The starting design is a 91-residue minibinder whose two helices lie against a largely helical target, the DUF4168 domain-containing protein from Saccharospirillum sp.

Target sequence: MSHLKWLVTGLTLVVAAALSPAMAEDGAANVDDAQLEQFAAALTDVRDLGNEYSEQIASAESQEEARELQQEAQVEMVAAVEDTGMTVAEYNQIAEQMSQSPELMERVQTMLQ

Starting design: SKKEKLKEELEYLKFMLRVFIEIIMNFQERMAKKFEKLEEKLKKAKNEEEAEEIEEEMEELMERFQKKLQIFLEILQMMQEQFRAVKEALQ

A model of the two together, with the target as the first chain:
Amino acid sequence: MSHLKWLVTGLTLVVAAALSPAMAEDGAANVDDAQLEQFAAALTDVRDLGNEYSEQIASAESQEEARELQQEAQVEMVAAVEDTGMTVAEYNQIAEQMSQSPELMERVQTMLQ
Amino acid sequence: SKKEKLKEELEYLKFMLRVFIEIIMNFQERMAKKFEKLEEKLKKAKNEEEAEEIEEEMEELMERFQKKLQIFLEILQMMQEQFRAVKEALQ
Repeated sequence: MSHLKWLVTGLTLVVAAALSPAMAEDGAANVDDAQLEQFAAALTDVRDLGNEYSEQIASAESQEEARELQQEAQVEMVAAVEDTGMTVAEYNQIAEQMSQSPELMERVQTMLQ
Repeated sequence: SKKEKLKEELEYLKFMLRVFIEIIMNFQERMAKKFEKLEEKLKKAKNEEEAEEIEEEMEELMERFQKKLQIFLEILQMMQEQFRAVKEALQ
């Protein structure tokens, strides 16, 4: 049964490698509390939507249905970000800074409580 | 401008990729928990017949997991191809 752990580790490595070159950008900036509160609210909504759509995509009967569900999820998630008053670009910038700053990560986690 | 529209599209694709990867990781975590529960049941099996039933359930779950994971990975590959195409167009 150890192959389950290998599968999880293997997928994590593939996904991380696919993102690393695309996400390497300069972006050290201070984020004020108001903007970070918008980000935390958006992150909460995006994660809730992600959990819901993960179940639906996993239950899809065809590749076409899964693709349609993925596209629907993305439309709703963009709307969730914009409903907080942020653009997708601003969301991406904060998400990138979070990956580079343990202090920023902790601030966001405190807001998610 | 055309370059500004491509930059905006790239940001949209970054967001989509980031979120879809989290969706895949969530799916993997849920499946890992289901396997863990079946492993615990197997340890408590009362006899060989019950153990064989649990092992068969694990095999069926693994087959379903692999099939569904393939669907997620094919969508991810399509999204990655879109991202690379836009990024190259910006050069």

On the binder's first helix, F15, V19 and I23 line a mostly nonpolar surface around target M77, while E11, N26 and R30 make hydrogen bonds. The second helix meets the target from A58 to Q70. All structures and outcomes here come from computation, not from experiment. Each round alters the template, the best design so far.

## Round 1

What verdict would you give R30Q for binding the target?

Result: Unfavourable; predicted binding goes down. On the first helix, R30 hydrogen-bonds to target S54 and rests against E55. The shorter, uncharged glutamine keeps no steady contact, and the pose shifts. Arginine's reach probably matters here, so it stays.

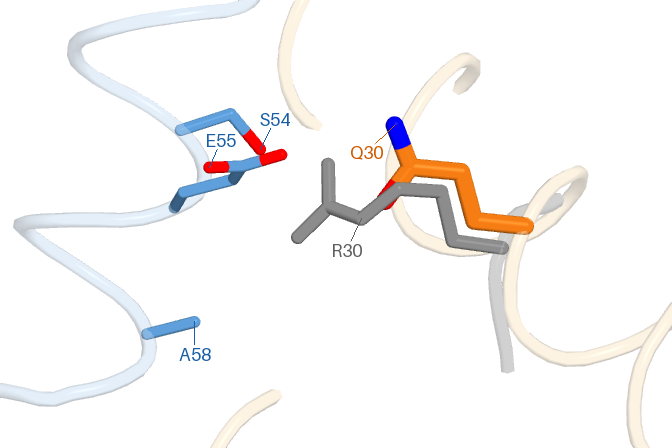
R30Q near target S54, E55 and A58, with the old side chain gray, the new one orange and target residues blue. These views use one predicted model apiece and draw its polar contacts as dashes; the text follows the consensus of the predictions, so the two can differ.

## Round 2

Does the E74D variant bind more tightly or more loosely than the template?

Result: Neither; it is predicted to bind about as well. The second-helix glutamate hydrogen-bonds to target Q63, which the shorter aspartate only grazes. That bond seems to add little alone, and the template is unchanged.

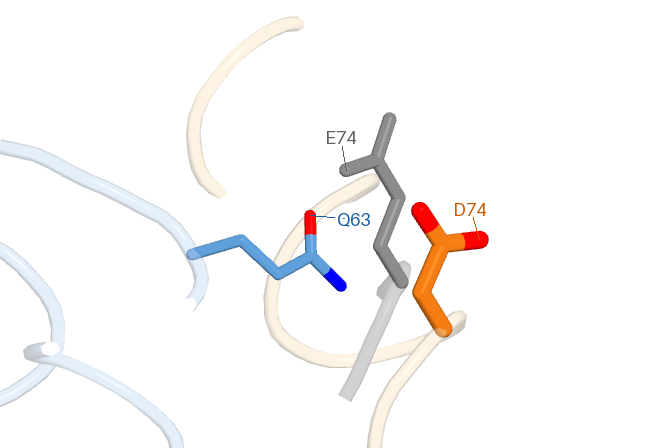
E74D beside target Q63.

## Round 3

In what direction, if any, would E74N move binding?

Result: Upward, in the prediction. Asparagine keeps the hydrogen bond to target Q63 and also nestles against it. Binder I71 gains contact with Q63, including a backbone hydrogen bond, and binder R18 forms a salt bridge with target E96. Since the similarly sized aspartate brings no gain, the neutral amide, which can both donate and accept hydrogen bonds, is the likely advantage. E74N joins the template.

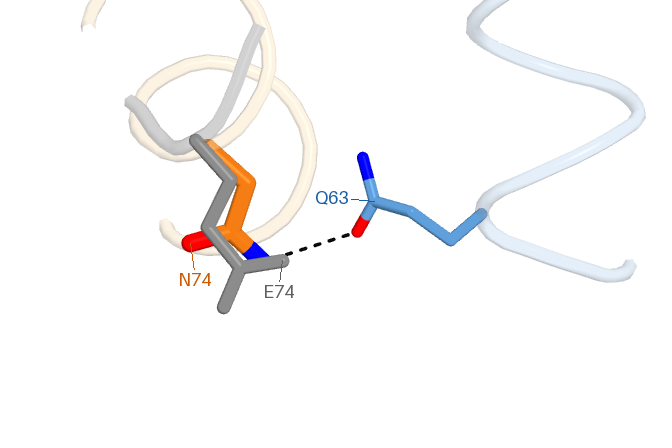
E74N beside target Q63.

## Round 4

How would you judge F35Q for binding?

Result: Neutral; predicted binding is flat. The first-helix phenylalanine leans on target W6, whereas glutamine touches L4. An aromatic ring appears dispensable here, but the template keeps F35.

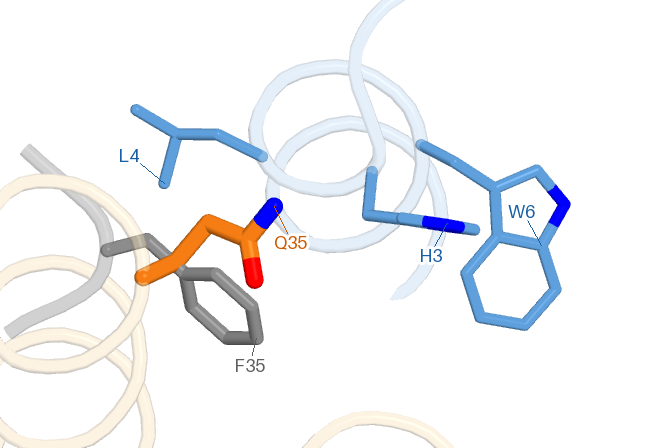
F35Q near target H3, L4 and W6.

## Round 5

Is binding tighter or looser with F15R?

Result: Far looser, by prediction. F15 sits among target M77, V78, V81, V88 and Y91. With arginine, no reliable pose emerges, so its contacts cannot be described. Placing a charge in this nonpolar pocket is the probable cause, and F15 stays.

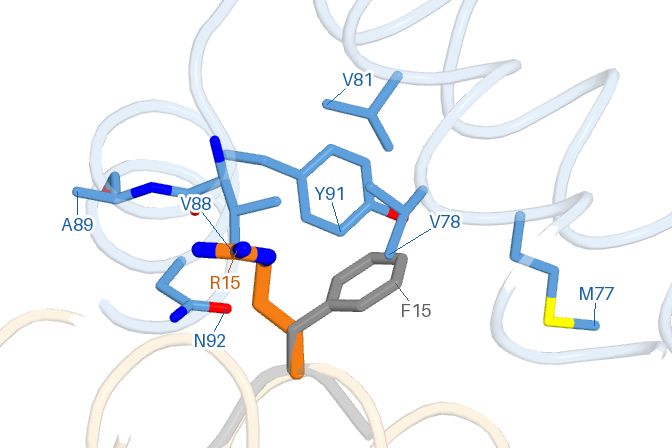
F15R, laid onto the template's pose, among target M77, V78, V81, V88, A89, Y91 and N92.

## Round 6

Which way, if any, would K68I move binding?

Result: Downward, as modelled. From the second helix, lysine hydrogen-bonds to the backbone of target A58 and A60. Isoleucine still touches A58, but its side chain cannot form those bonds. Binder I23, N26 and F27 also lose contacts, and gains elsewhere apparently fail to compensate. K68 stays.

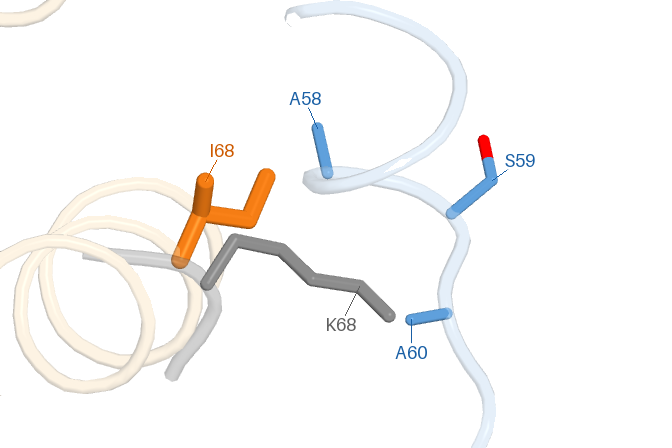
K68I near target A58, S59 and A60.

## Round 7

What is your verdict on I23M?

Result: Favourable; predicted binding goes up. Methionine keeps isoleucine's contacts with target G50 and S54, including a backbone hydrogen bond to S54, and adds Y53. Binder M16 also gains target M77, and binder F72 gains S54. The longer, unbranched side chain probably fits this surface better. I23M joins E74N in the template.

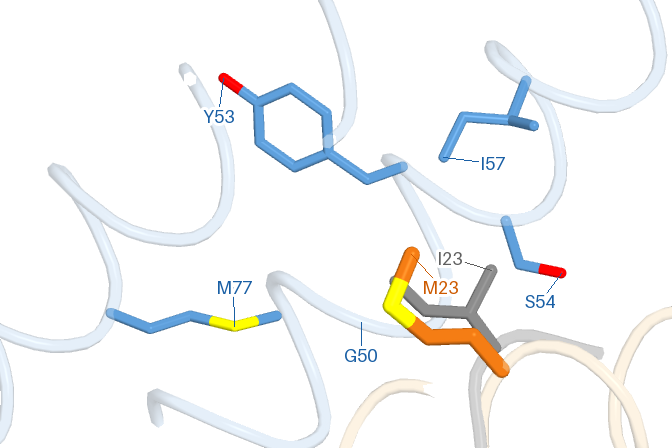
I23M among target G50, Y53, S54, I57 and M77.

## Round 8

Would the E11Q variant hold the target more tightly or more loosely?

Result: Neither; its expected binding is about the same. Like glutamate, glutamine on the first helix rests on target A89 and makes both hydrogen bonds to N92. The charge seems unnecessary, though E11 is retained.

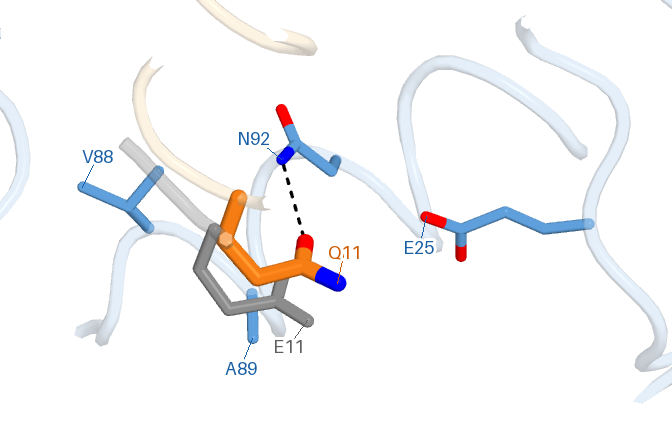
E11Q near target E25, V88, A89 and N92.

## Round 9

In what direction, if any, would F35Q move binding now that the template carries I23M?

Result: No direction; predicted binding stays put. F35 now lies against target L7. Glutamine keeps that contact and adds a hydrogen bond to the backbone of target L4, with no clear benefit. F35 remains.

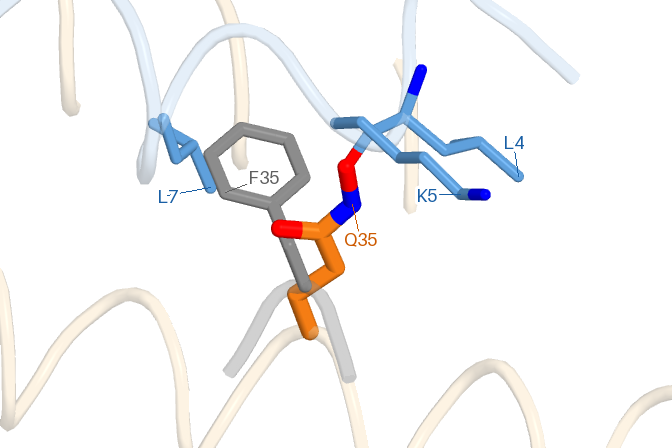
F35Q near target L4, K5 and L7.

## Round 10

What verdict would you give L17N?

Result: Neutral; computed binding is level. This first-helix leucine only brushes the target's M23, and asparagine has no lasting contact. There is apparently little to lose, and the template stands.

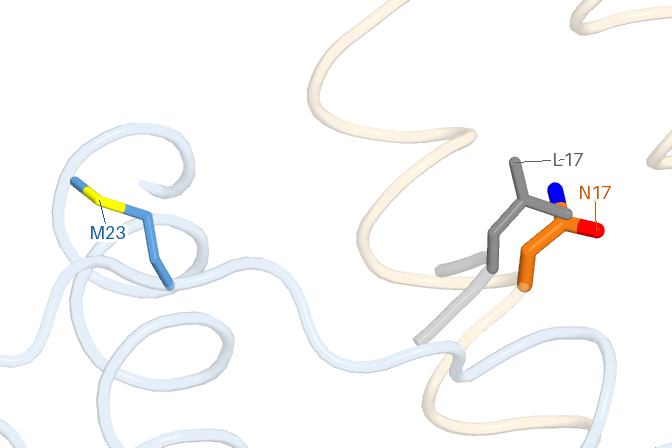
L17N near target M23.

## Round 11

Does N47A tighten or loosen binding?

Result: Neither, according to the prediction. The position lies in the loop between the binder's helices, where neither asparagine nor alanine steadily touches the target. N47 is kept.

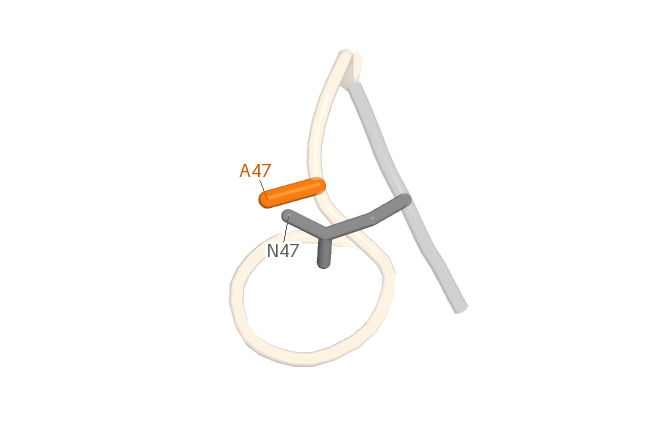
N47A, with the old binder laid onto the new pose and no target residue close enough to draw.

## Round 12

Which way, if any, would M58I shift binding?

Result: Neither way; modelled binding holds steady. The second-helix methionine touches target H3, while the branched isoleucine just skims L4. This contact near the target's N-terminus seems to count for little. M58 stays.

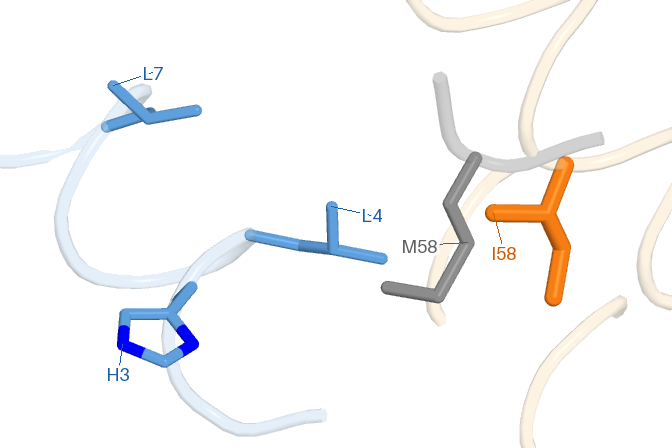
M58I near target H3, L4 and L7.

## Round 13

How would you rate F65Y for binding?

Result: Neutral; predicted binding is flat. On the second helix, phenylalanine lies against target G10, and tyrosine against L11. The added hydroxyl finds no hydrogen bond to the target, which may explain the lack of gain. F65 remains.

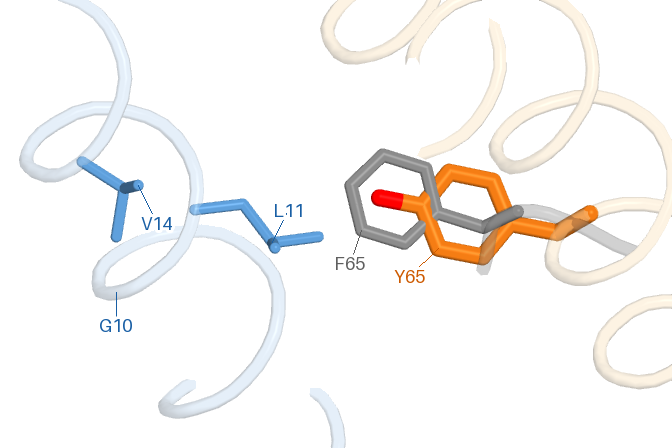
F65Y near target G10, L11 and V14.

## Round 14

Does the Q80N variant bind more tightly or more loosely?

Result: Neither; it is expected to bind about as well. This second-helix glutamine has no steady target partner, and the shorter amide makes only glancing contact with target A18. The template is unchanged.

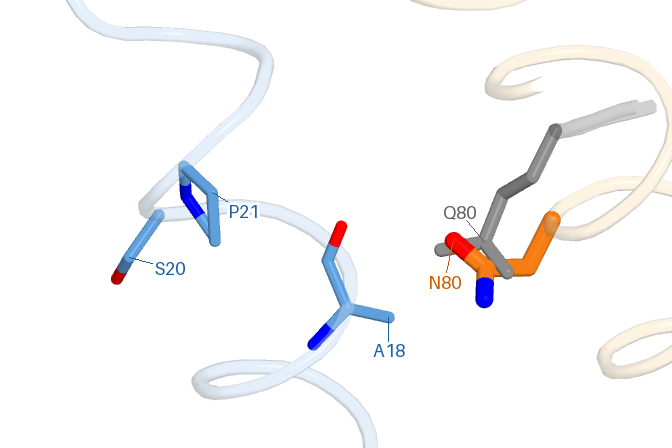
Q80N near target A18, S20 and P21.

## Round 15

In what direction, if any, would M16Q move binding?

Result: None; predicted binding stays put. The first-helix methionine touches target Q74 and M77, and glutamine keeps only Q74. Meanwhile, binder Y12 and F15 gain contacts with Q74, and binder M23 reaches M77, perhaps offsetting the loss. M16 is retained.

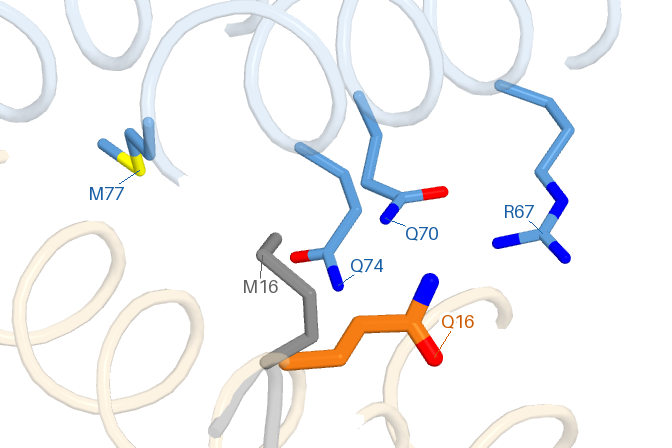
M16Q near target R67, Q70, Q74 and M77.

## Round 16

What is your verdict on R84E?

Result: Neutral; computed binding is flat. Neither side chain at this second-helix position makes steady contact with the target, which probably explains why reversing the charge matters so little. R84 stays.

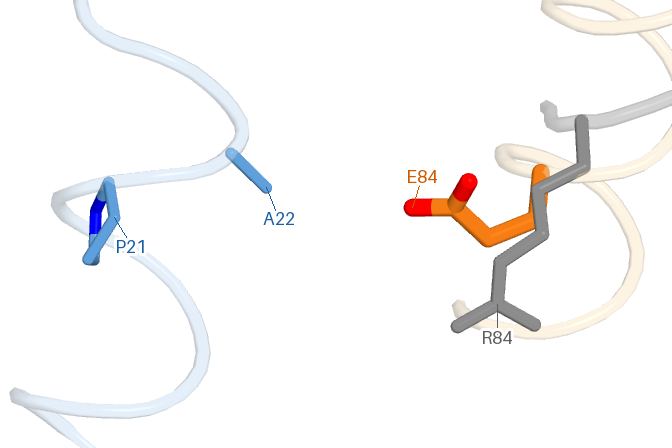
R84E near target P21 and A22.

## What this target wants

The best design is I23M+E74N, predicted to bind far better than the starting design and with a confidently modelled interface.

Final design: SKKEKLKEELEYLKFMLRVFIEMIMNFQERMAKKFEKLEEKLKKAKNEEEAEEIEEEMEELMERFQKKLQIFLNILQMMQEQFRAVKEALQ

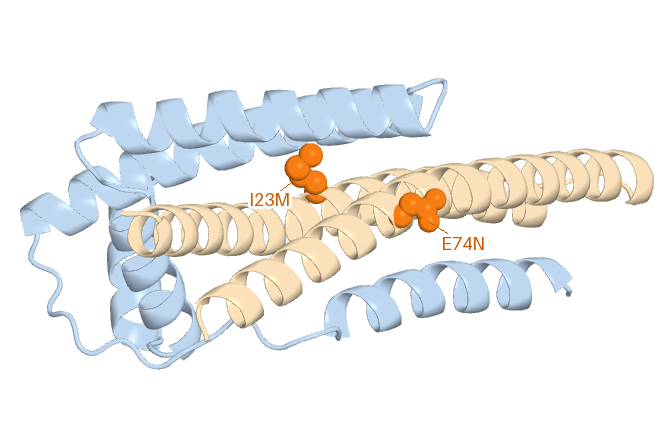
The final complex, with the target pale blue, the binder pale orange and the side chains that differ from the start as orange spheres.

The predictions favour a nonpolar core on the binder's first helix. F15 fills the pocket around target M77, V81 and Y91, and methionine suits position 23 better than isoleucine, reaching target Y53. Binder Y12, V19, F72 and I75 add further packing, though no round tests them.

Around that core, the predictions favour polar side chains matched to their partners: a long arginine at binder position 30 for target S54 and E55, lysine at 68 for the backbone of target A58 and A60, and asparagine rather than an acid at 74 for target Q63. Either glutamate or glutamine at 11 serves target N92.

Binder positions 16, 17, 35, 47, 58, 65, 80 and 84 tolerate the substitutions tried, without predicted gain. The changes to avoid, on these predictions, are shortening R30 to glutamine, replacing K68 with a nonpolar side chain such as isoleucine and, above all, putting arginine's charge into the pocket that F15 fills.